Design review of a minibinder against a Pedobacter DUF2807 protein

The target was a DUF2807 domain-containing protein from Pedobacter sp., possibly a single domain of it. The site lay mainly along its N-terminal strands and the glycine-rich turn between them.

Target sequence: MQSLNATGGSDVYTENTLKSDALYLTASGGSDLKLTLAVKDLSLTVSGGSDAELKGSGENMQATASGGSDIDAFDFAVSNAKVSVTGGSDANVNVSKALEASATGGSDISYKGNAVLKQTSSSKSGDIKRVK

Starting binder, 80 residues: ERARIRVVFDPARLRREGLLESARASVTFRDANGRTVAFRAVLRDDGPGLIPSGANRFRVDFDKERDEVVVDFEVDQPSQ

Here is the predicted structure of the unmutated complex.
């Protein structure tokens, strides 16, 4: 198990592919991540105006964004994902088998891939949609 | 072979975004063997600096012309 935590305006980049069986990522306080990953299990939390851009692939992803934070993972292909966004946060994900999604508080989830969408939470201010 | 990670603390960006007064940048990386790379970047009167925590396997560069701290470190990965 590997973990990376960045806070207080730390910007983190991979220069090549980071490989892991289980990787836990946290970014907060305006910290941004730009990572290329080859993982089995990914847990990602971004908050406080932090953004994450992911490339590469994985099997399972659990992702949370809040407080005006964004996740851009269209180029990060996973088989299964659980994605929760709130507080004006957005997530872009690429999922091939199964997606659980929750978008509230003016937040949007866009997904591509052939995943079956199961269990959604919606309010009138959140949107979950498939894109090309 | 080894994963290469770069971390940047940039006071000019933080100043432009209104984040400089609250900025106490901290990064912790824990590898699969429980070994860590950890540090905090700070801003002093004479420019940005770094406070390492624990045993450290990283290289630090101070870019005086850009007034930023750049930390590079490497992580062991499975080989084929």
């Amino acid at each position: 198990m590997q973990s990376l935590n960045a806070t207080g305006g730390s910007d983190v980049y991979t220069e090549n592919t980071l490989k892991s069986d289980a990787l836990y990522l946290t970014a907060s306080g305006g910290s941004d991540l730009k990572l290329t990953l080859a993982v089995k299990d990914l847990s990602l939390t971004v908050s406080g105006g932090s953004d994450a851009e992911l490339k590469g692939s994985g099997e399972n992803m659990q992702a949370t964004a809040s407080g005006g934070s964004d996740i851009d993972a269209f180029d990060f292909a996973v088989s299964n994902a659980k994605v929760s966004v709130t507080g004006g946060s957005d997530a872009n994900v690429n999922v091939s088998k199964a997606l659980e999604a929750s978008a509230t508080g003016g937040s949007d989830i866009s997904y591509k891939g052939n995943a079956v969408l199961k269990q959604t939470s919606s309010s009138k201010s959140g949107d979950i949609k498939r894109v090309k | 072979e080894r994963a290469r990670i770069r971390v940047v603390f940039d006071p000019a960006r933080l100043r432009r975004e209104g984040l400089l007064e609250s900025a106490r940048a901290s990064v912790t990386f824990r590898d699969a063997n429980g070994r860590t790379v950890a540090f905090r970047a700070v801003l002093r009167d004479d420019g940005p600096g770094l406070i390492p925590s624990g045993a450290n396997r990283f290289r630090v560069d101070f870019d005086k012309e850009r007034d930023e701290v750049v930390v590079d470190f490497e992580v062991d990965q499975p080989s084929q």

Binder strand 1 paired with the target backbone at Asp11, Tyr13 and Glu15, and strand 2 at Ser3, Asn5 and Thr7. Every structure and outcome here reflects a computed view of the interface rather than a laboratory measurement.

1. Binder Ser26 to Leu came with Ala38 to Ser. Ser26 had made backbone hydrogen bonds to target Thr7 and Ser10, while Ala38, in strand 3, had no lasting contact. Following these mutations, the binder was predicted to bind more weakly. Leu26 paired with target Asn5 instead, and binder Phe29 left target Leu18, suggesting that strand 2 had slipped. The starting binder remained the working design.

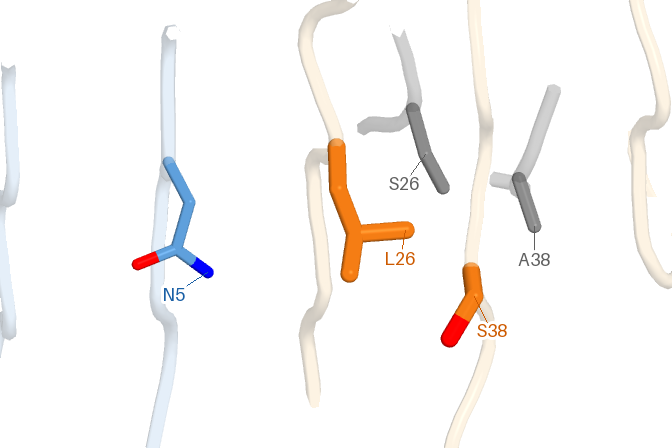
Ser26 to Leu and Ala38 to Ser with target Asn5, the old binder laid onto the new pose, with old side chains gray, new ones orange and target residues blue. The close-ups each come from a single predicted structure, whose polar contacts are dashed; the text follows the consensus of the predictions, so the two can differ.

2. Binder Arg4 went to Tyr and Phe29 to Arg. Arg4 had lain against target Glu15 and Asn16, and Phe29 against Gln2, Leu4 and Leu18. Introducing the pair sharply lowered predicted affinity. Tyr4 kept its predecessor's contacts, but Arg29 only grazed target Met1 and Gln2. A charged side chain probably suited the leucine patch poorly.

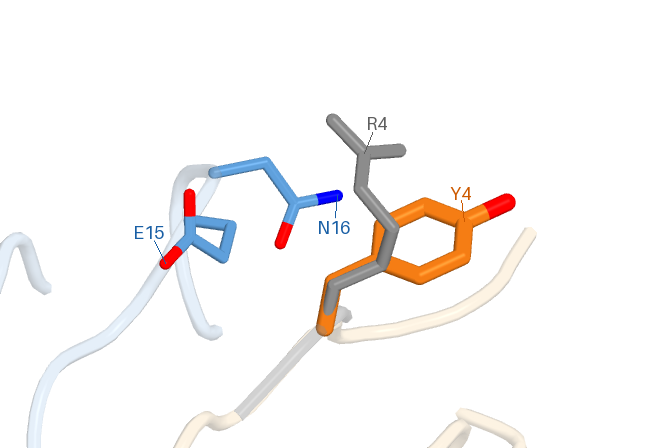
Arg4 to Tyr beside target Glu15 and Asn16.

3. Binder Arg13 went to Asn and Arg30 to Trp. From helix 1, Arg13 had formed a salt bridge with target Asp11 and hydrogen bonds to the Gly9 and Gly30 backbones; Arg30 had paired with target Ser3. The variant was expected to bind less strongly. Trp30 kept the pairing, whereas Asn13 merely brushed target Gly8 and Gly9, so lost reach and charge may have mattered.

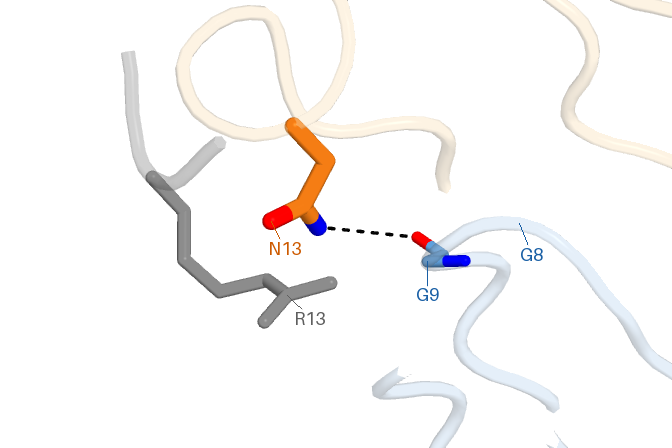
Arg13 to Asn near target Gly8 and Gly9, with the old binder laid onto the new pose.

4. Binder Arg4 to His accompanied Val7 to Arg, both in strand 1. Arg4 had contacted target Glu15 and Asn16, and Val7 had rested on target Val12. Modelled binding was severely impaired. The binder could not be placed reliably, leaving no contacts to interpret, though a long, charged residue facing valine was a plausible cause.

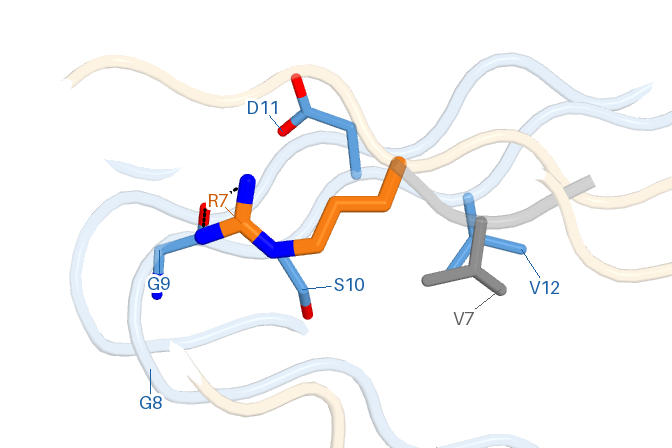
Val7 to Arg with target residues Gly8 through Val12.

5. Binder Ser26 went to Arg and Gln77 to Tyr. Ser26 had bonded to target Thr7 and Ser10, and loop residue Gln77 to the backbone of target Thr17 and Lys19. The mutations left predicted affinity far lower. No dependable pose emerged, so neither could be singled out.

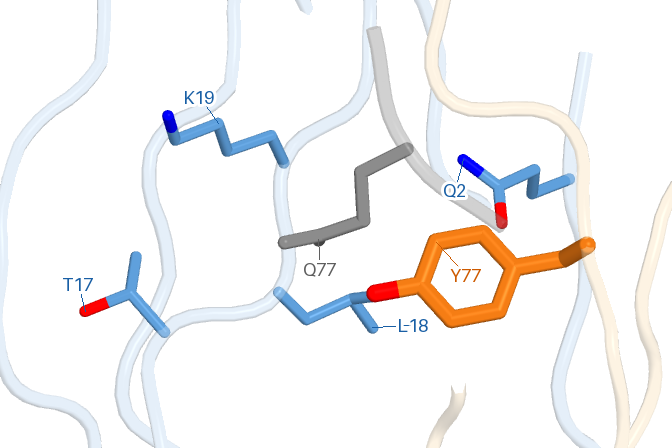
Gln77 to Tyr with target Gln2, Thr17, Leu18 and Lys19, the variant laid onto the earlier design's pose.

6. Binder Pro52 went to Ala and Gln77 to Asn. Pro52, in strand 4, had no regular target contact; Gln77 had bonded to target Thr17 and Lys19. In the prediction, this variant outperformed the working design and replaced it. Asn77 kept those bonds and also packed against Lys19. Binder Ala32 gained target Gln2, while Arg13 lost its bond to target Gly9. The shorter amide may have fitted more closely, or removing proline may have steadied the strand.

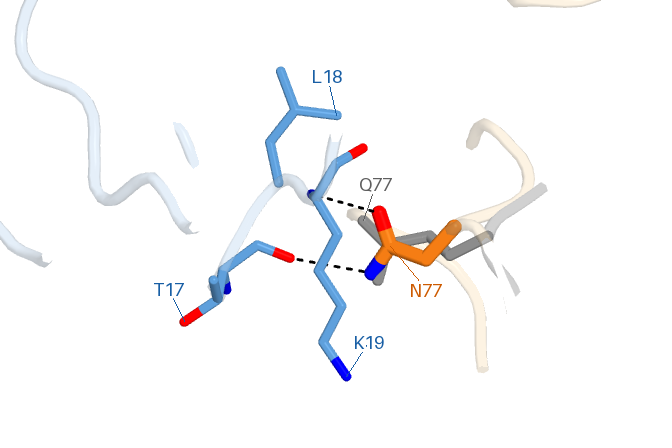
Gln77 to Asn beside target Thr17, Leu18 and Lys19.

7. Binder Arg6 went to Ala and Arg30 to Val. Arg6 had paired with and leaned on target Tyr13 while forming a salt bridge with Glu15; Arg30 had paired with target Ser3. With these mutations, weaker binding was predicted. Both backbone pairings and the Tyr13 packing survived, pointing to the missing salt bridge as a likely cost.

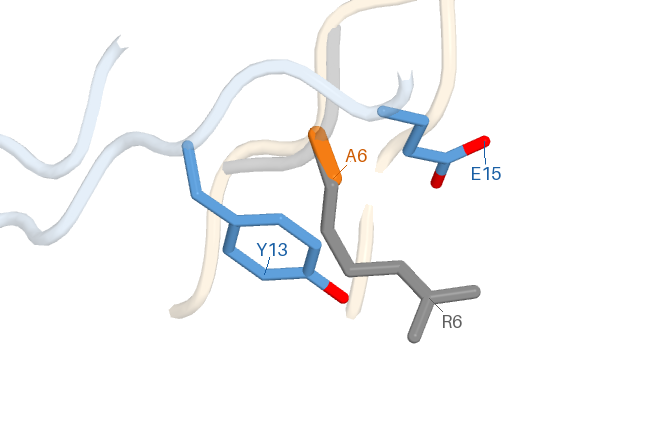
Arg6 to Ala beside target Tyr13 and Glu15.

8. Binder Arg2 went to Asn and Phe29 to Leu. Arg2 had made a backbone hydrogen bond to target Asn16, and Phe29 in this working design had rested on target Leu4. Introducing both kept predicted affinity about level, and neither was carried forward. Both contacts persisted, and binder Glu1 gained a bond to Asn16. Leucine apparently supplied enough hydrophobic surface without a ring.

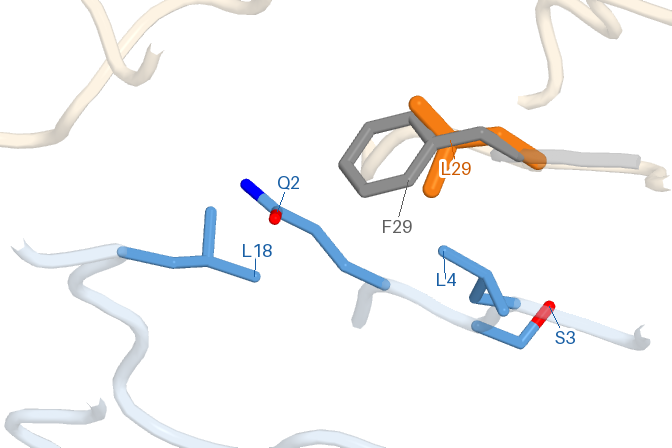
Phe29 to Leu with target Gln2, Ser3, Leu4 and Leu18.

9. Binder Arg4 to Asn was combined with Asp10 to Met. Arg4 had lain across target Glu15 and Asn16, while loop residue Asp10 had scarcely reached target Gly9. The variant was expected to bind less strongly. Asn4 retained the backbone bonds but stopped packing against Asn16, and Met10 only skimmed target Asp11. The shorter side chain at position 4 may have covered too little of the target loop.

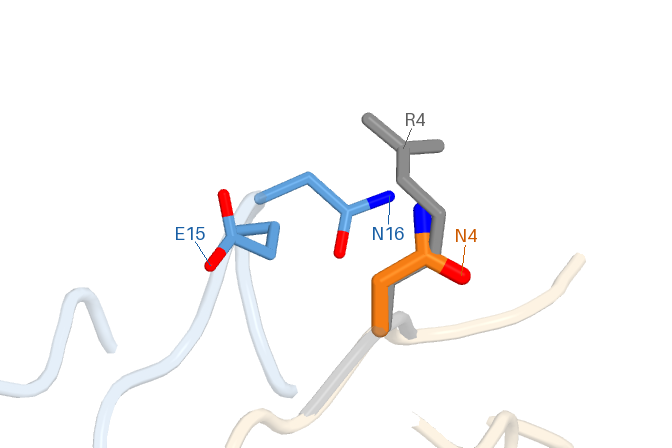
Arg4 to Asn beside target Glu15 and Asn16.

10. In the binder's loops, Glu1 went to Asp and Arg24 to Asp. Glu1 had formed a salt bridge with target Lys19, and Arg24 a backbone hydrogen bond to target Thr7. Computed binding was essentially unchanged, and the working design stood. Asp24 kept its bond, but Asp1 hardly reached Lys19 and binder Ala32 left target Gln2. The terminal salt bridge therefore seemed dispensable.

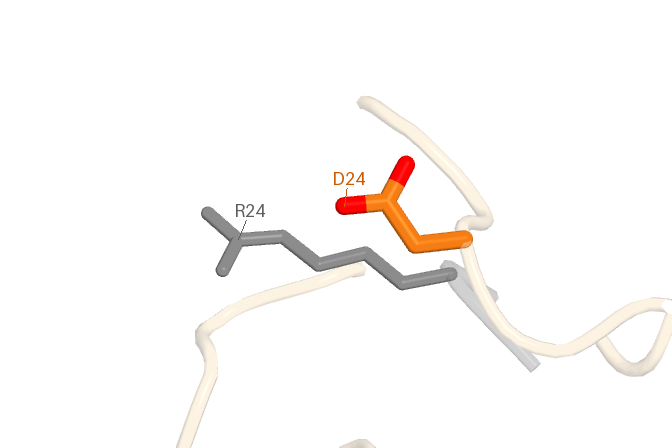
Arg24 to Asp, with no target residue near enough to draw.

11. Binder Arg2 went to Met and Arg13 to Lys. Arg2 had bonded through its backbone to target Asn16, and Arg13 had rested against target Gly9. Predicted affinity stayed about where it was, and the pair was not adopted. Met2 kept the bond, Lys13 hydrogen-bonded to the target Gly30 backbone, and binder Leu14 gained target Gly8. Another long, positive side chain appeared adequate at position 13.

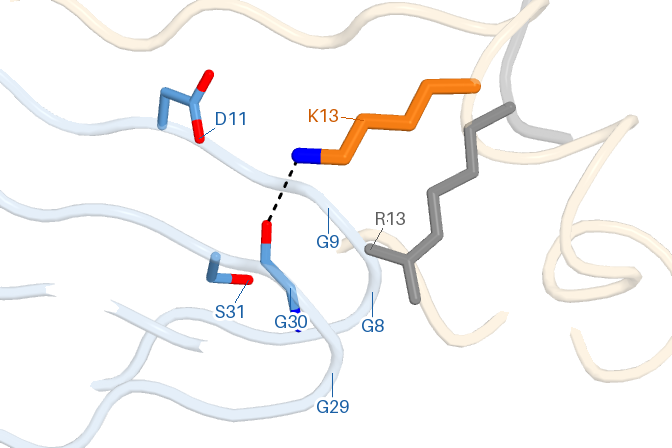
Arg13 to Lys with target Gly8, Gly9, Asp11, Gly29, Gly30 and Ser31.

12. Binder Glu1 went to Asp and Phe9 to Tyr. Glu1 had formed its salt bridge with target Lys19, and Phe9, in strand 1, had touched target Ser10. The variant was modelled as on par with the working design, which was retained. Both contacts held, this time including the Asp1 salt bridge, and the added hydroxyl seemed to make little difference.

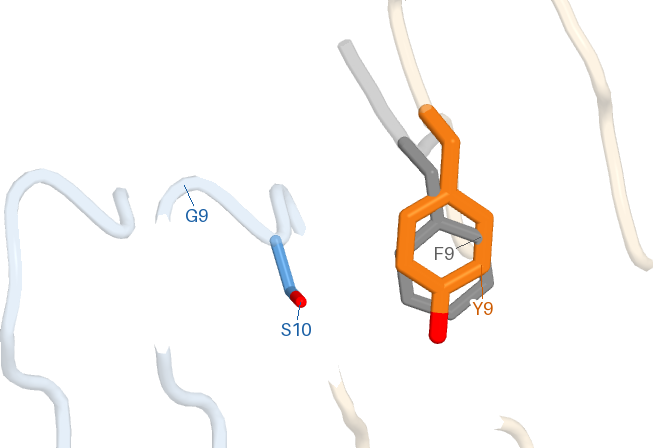
Phe9 to Tyr beside target Gly9 and Ser10.

13. Binder Arg6 went to His and Phe29 to Arg. Arg6 had engaged target Tyr13 and Glu15, and Phe29 target Leu4. Following these mutations, the binder was predicted to bind much more weakly. His6 replaced the Glu15 salt bridge with a hydrogen bond, and Arg29 lay against target Gln2 instead of Leu4. The pose shifted, with binder Arg24 taking over from Ser26 in pairing with target Thr7. Losing both a charge pair and a hydrophobic anchor probably loosened the fit.

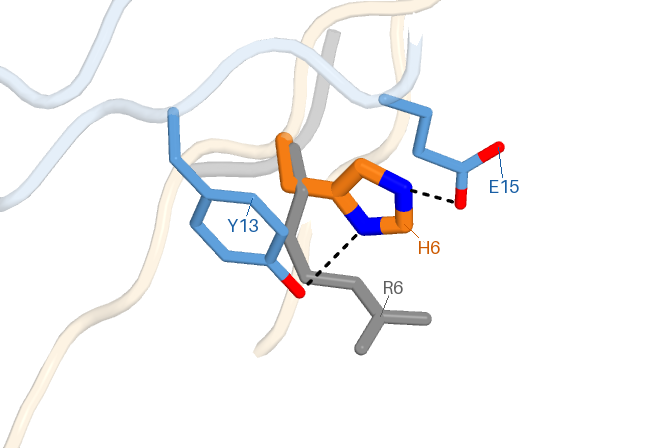
Arg6 to His beside target Tyr13 and Glu15.

14. Binder Ser26 to Leu came with Ala32 to Leu. Ser26 had made backbone bonds to target Thr7 and Ser10 and a side-chain bond to Thr7; loop residue Ala32 had touched target Gln2. Introducing the leucines raised predicted affinity, and this became the working design. Leu26 held Thr7 and Ser10 through its backbone, without the slip of variant 1, and Leu32 stayed against Gln2. Leu32 may have offered more surface, or Leu26 may have favored the strand in this background, but the contacts did not settle the cause.

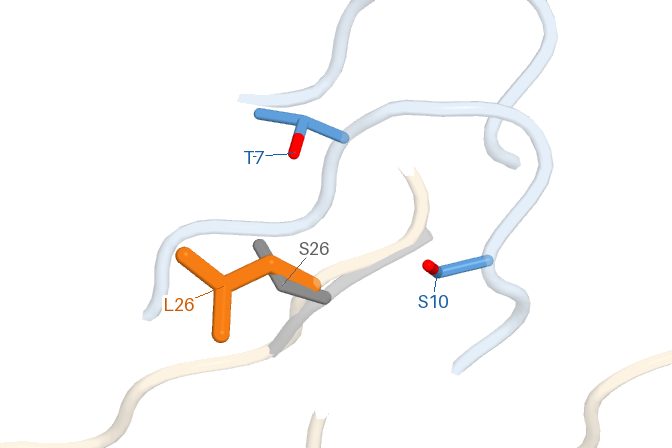
Ser26 to Leu beside target Thr7 and Ser10.

15. Binder Arg24 went to Glu and Asp46 to Gly. Arg24 had made a backbone bond to target Thr7, while loop residue Asp46 had no persistent contact. Predicted binding was impaired. Glu24 only grazed target Thr7 and Gly8. Binder Leu14 left target Gly9 and Phe29 left target Leu18, although Thr28 gained a bond to target Asn5. Since Asp24 had been tolerated, negative charge alone was an unlikely explanation; glycine may have loosened the fold.

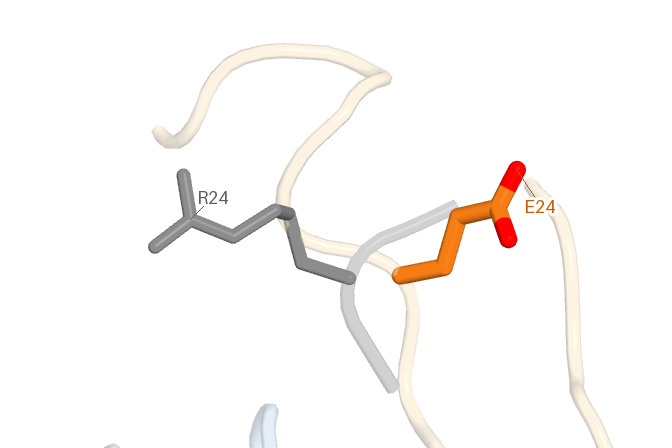
Arg24 to Glu, with no target residue close enough to show.

16. Binder Arg4 went to Ser and Phe29 to Tyr. Arg4 had covered target Glu15 and Asn16, and Phe29 target Gln2, Leu4 and Leu18. The pair left computed affinity far lower. Ser4 lost the Asn16 packing, and Tyr29 moved onto target Met1. Binder Arg24 and Leu26 lost bonds to target Thr7, and Val27 left target Val12. The tyrosine hydroxyl may have been unwelcome among the leucines, compounding the loss at position 4.

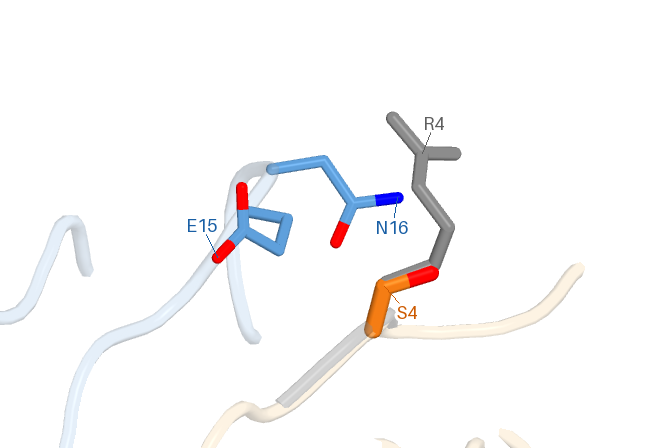
Arg4 to Ser beside target Glu15 and Asn16.

17. Binder Arg2 went to Tyr and Leu26 to Met. Arg2 had bonded through its backbone to target Asn16, and Leu26 likewise to Thr7 and Ser10. The variant was predicted to perform worse than the working design. Those bonds remained; binder Val27 gained target Leu4 and Leu32 gained target Met1, while Phe29 lost target Leu18. These mixed changes did not clearly explain the decline.

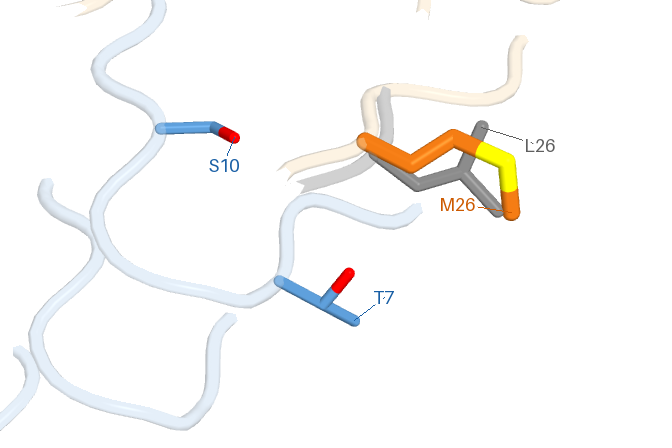
Leu26 to Met beside target Thr7 and Ser10.

The best design overall was variant 14, carrying Ser26 to Leu, Ala32 to Leu, Pro52 to Ala and Gln77 to Asn. It was predicted to bind far better than the starting binder, and its interface was modelled with confidence.

Final sequence: ERARIRVVFDPARLRREGLLESARALVTFRDLNGRTVAFRAVLRDDGPGLIASGANRFRVDFDKERDEVVVDFEVDNPSQ

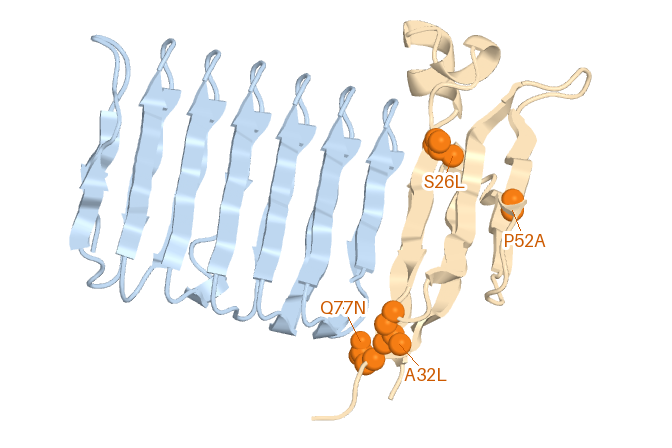
The whole final complex, with the target pale blue, the binder pale orange and side chains that differ from the start as orange spheres.

The predictions favored a binder that paired its backbone with two target strands, through positions 4, 6 and 8 on one side and 26, 28 and 30 on the other. Because mutations came in pairs, individual side-chain preferences remained inferences. Binder position 29 appeared to need a hydrophobic residue, Phe or Leu, against target Leu4, with Val27 covering target Ala6 and Val12. Arginine suited position 4, across target Glu15 and Asn16, and position 6, opposite the charge of Glu15. Arg or Lys served at position 13, near the target's glycine turns. Leu26 with Leu32 was favored, as was Ala52 with Asn77, whose amide reached the backbone of target Thr17 and Lys19.

The predictions argued against Arg or Tyr at binder position 29, shorter residues at 4 and 6, Asn at 13, and probably Arg at 7. Arg26 with Tyr77 was also strongly disfavored, and both replacements of Arg30 occurred in weaker variants. Above all, they favored keeping the strands in register and the target's leucine patch covered by a nonpolar side chain.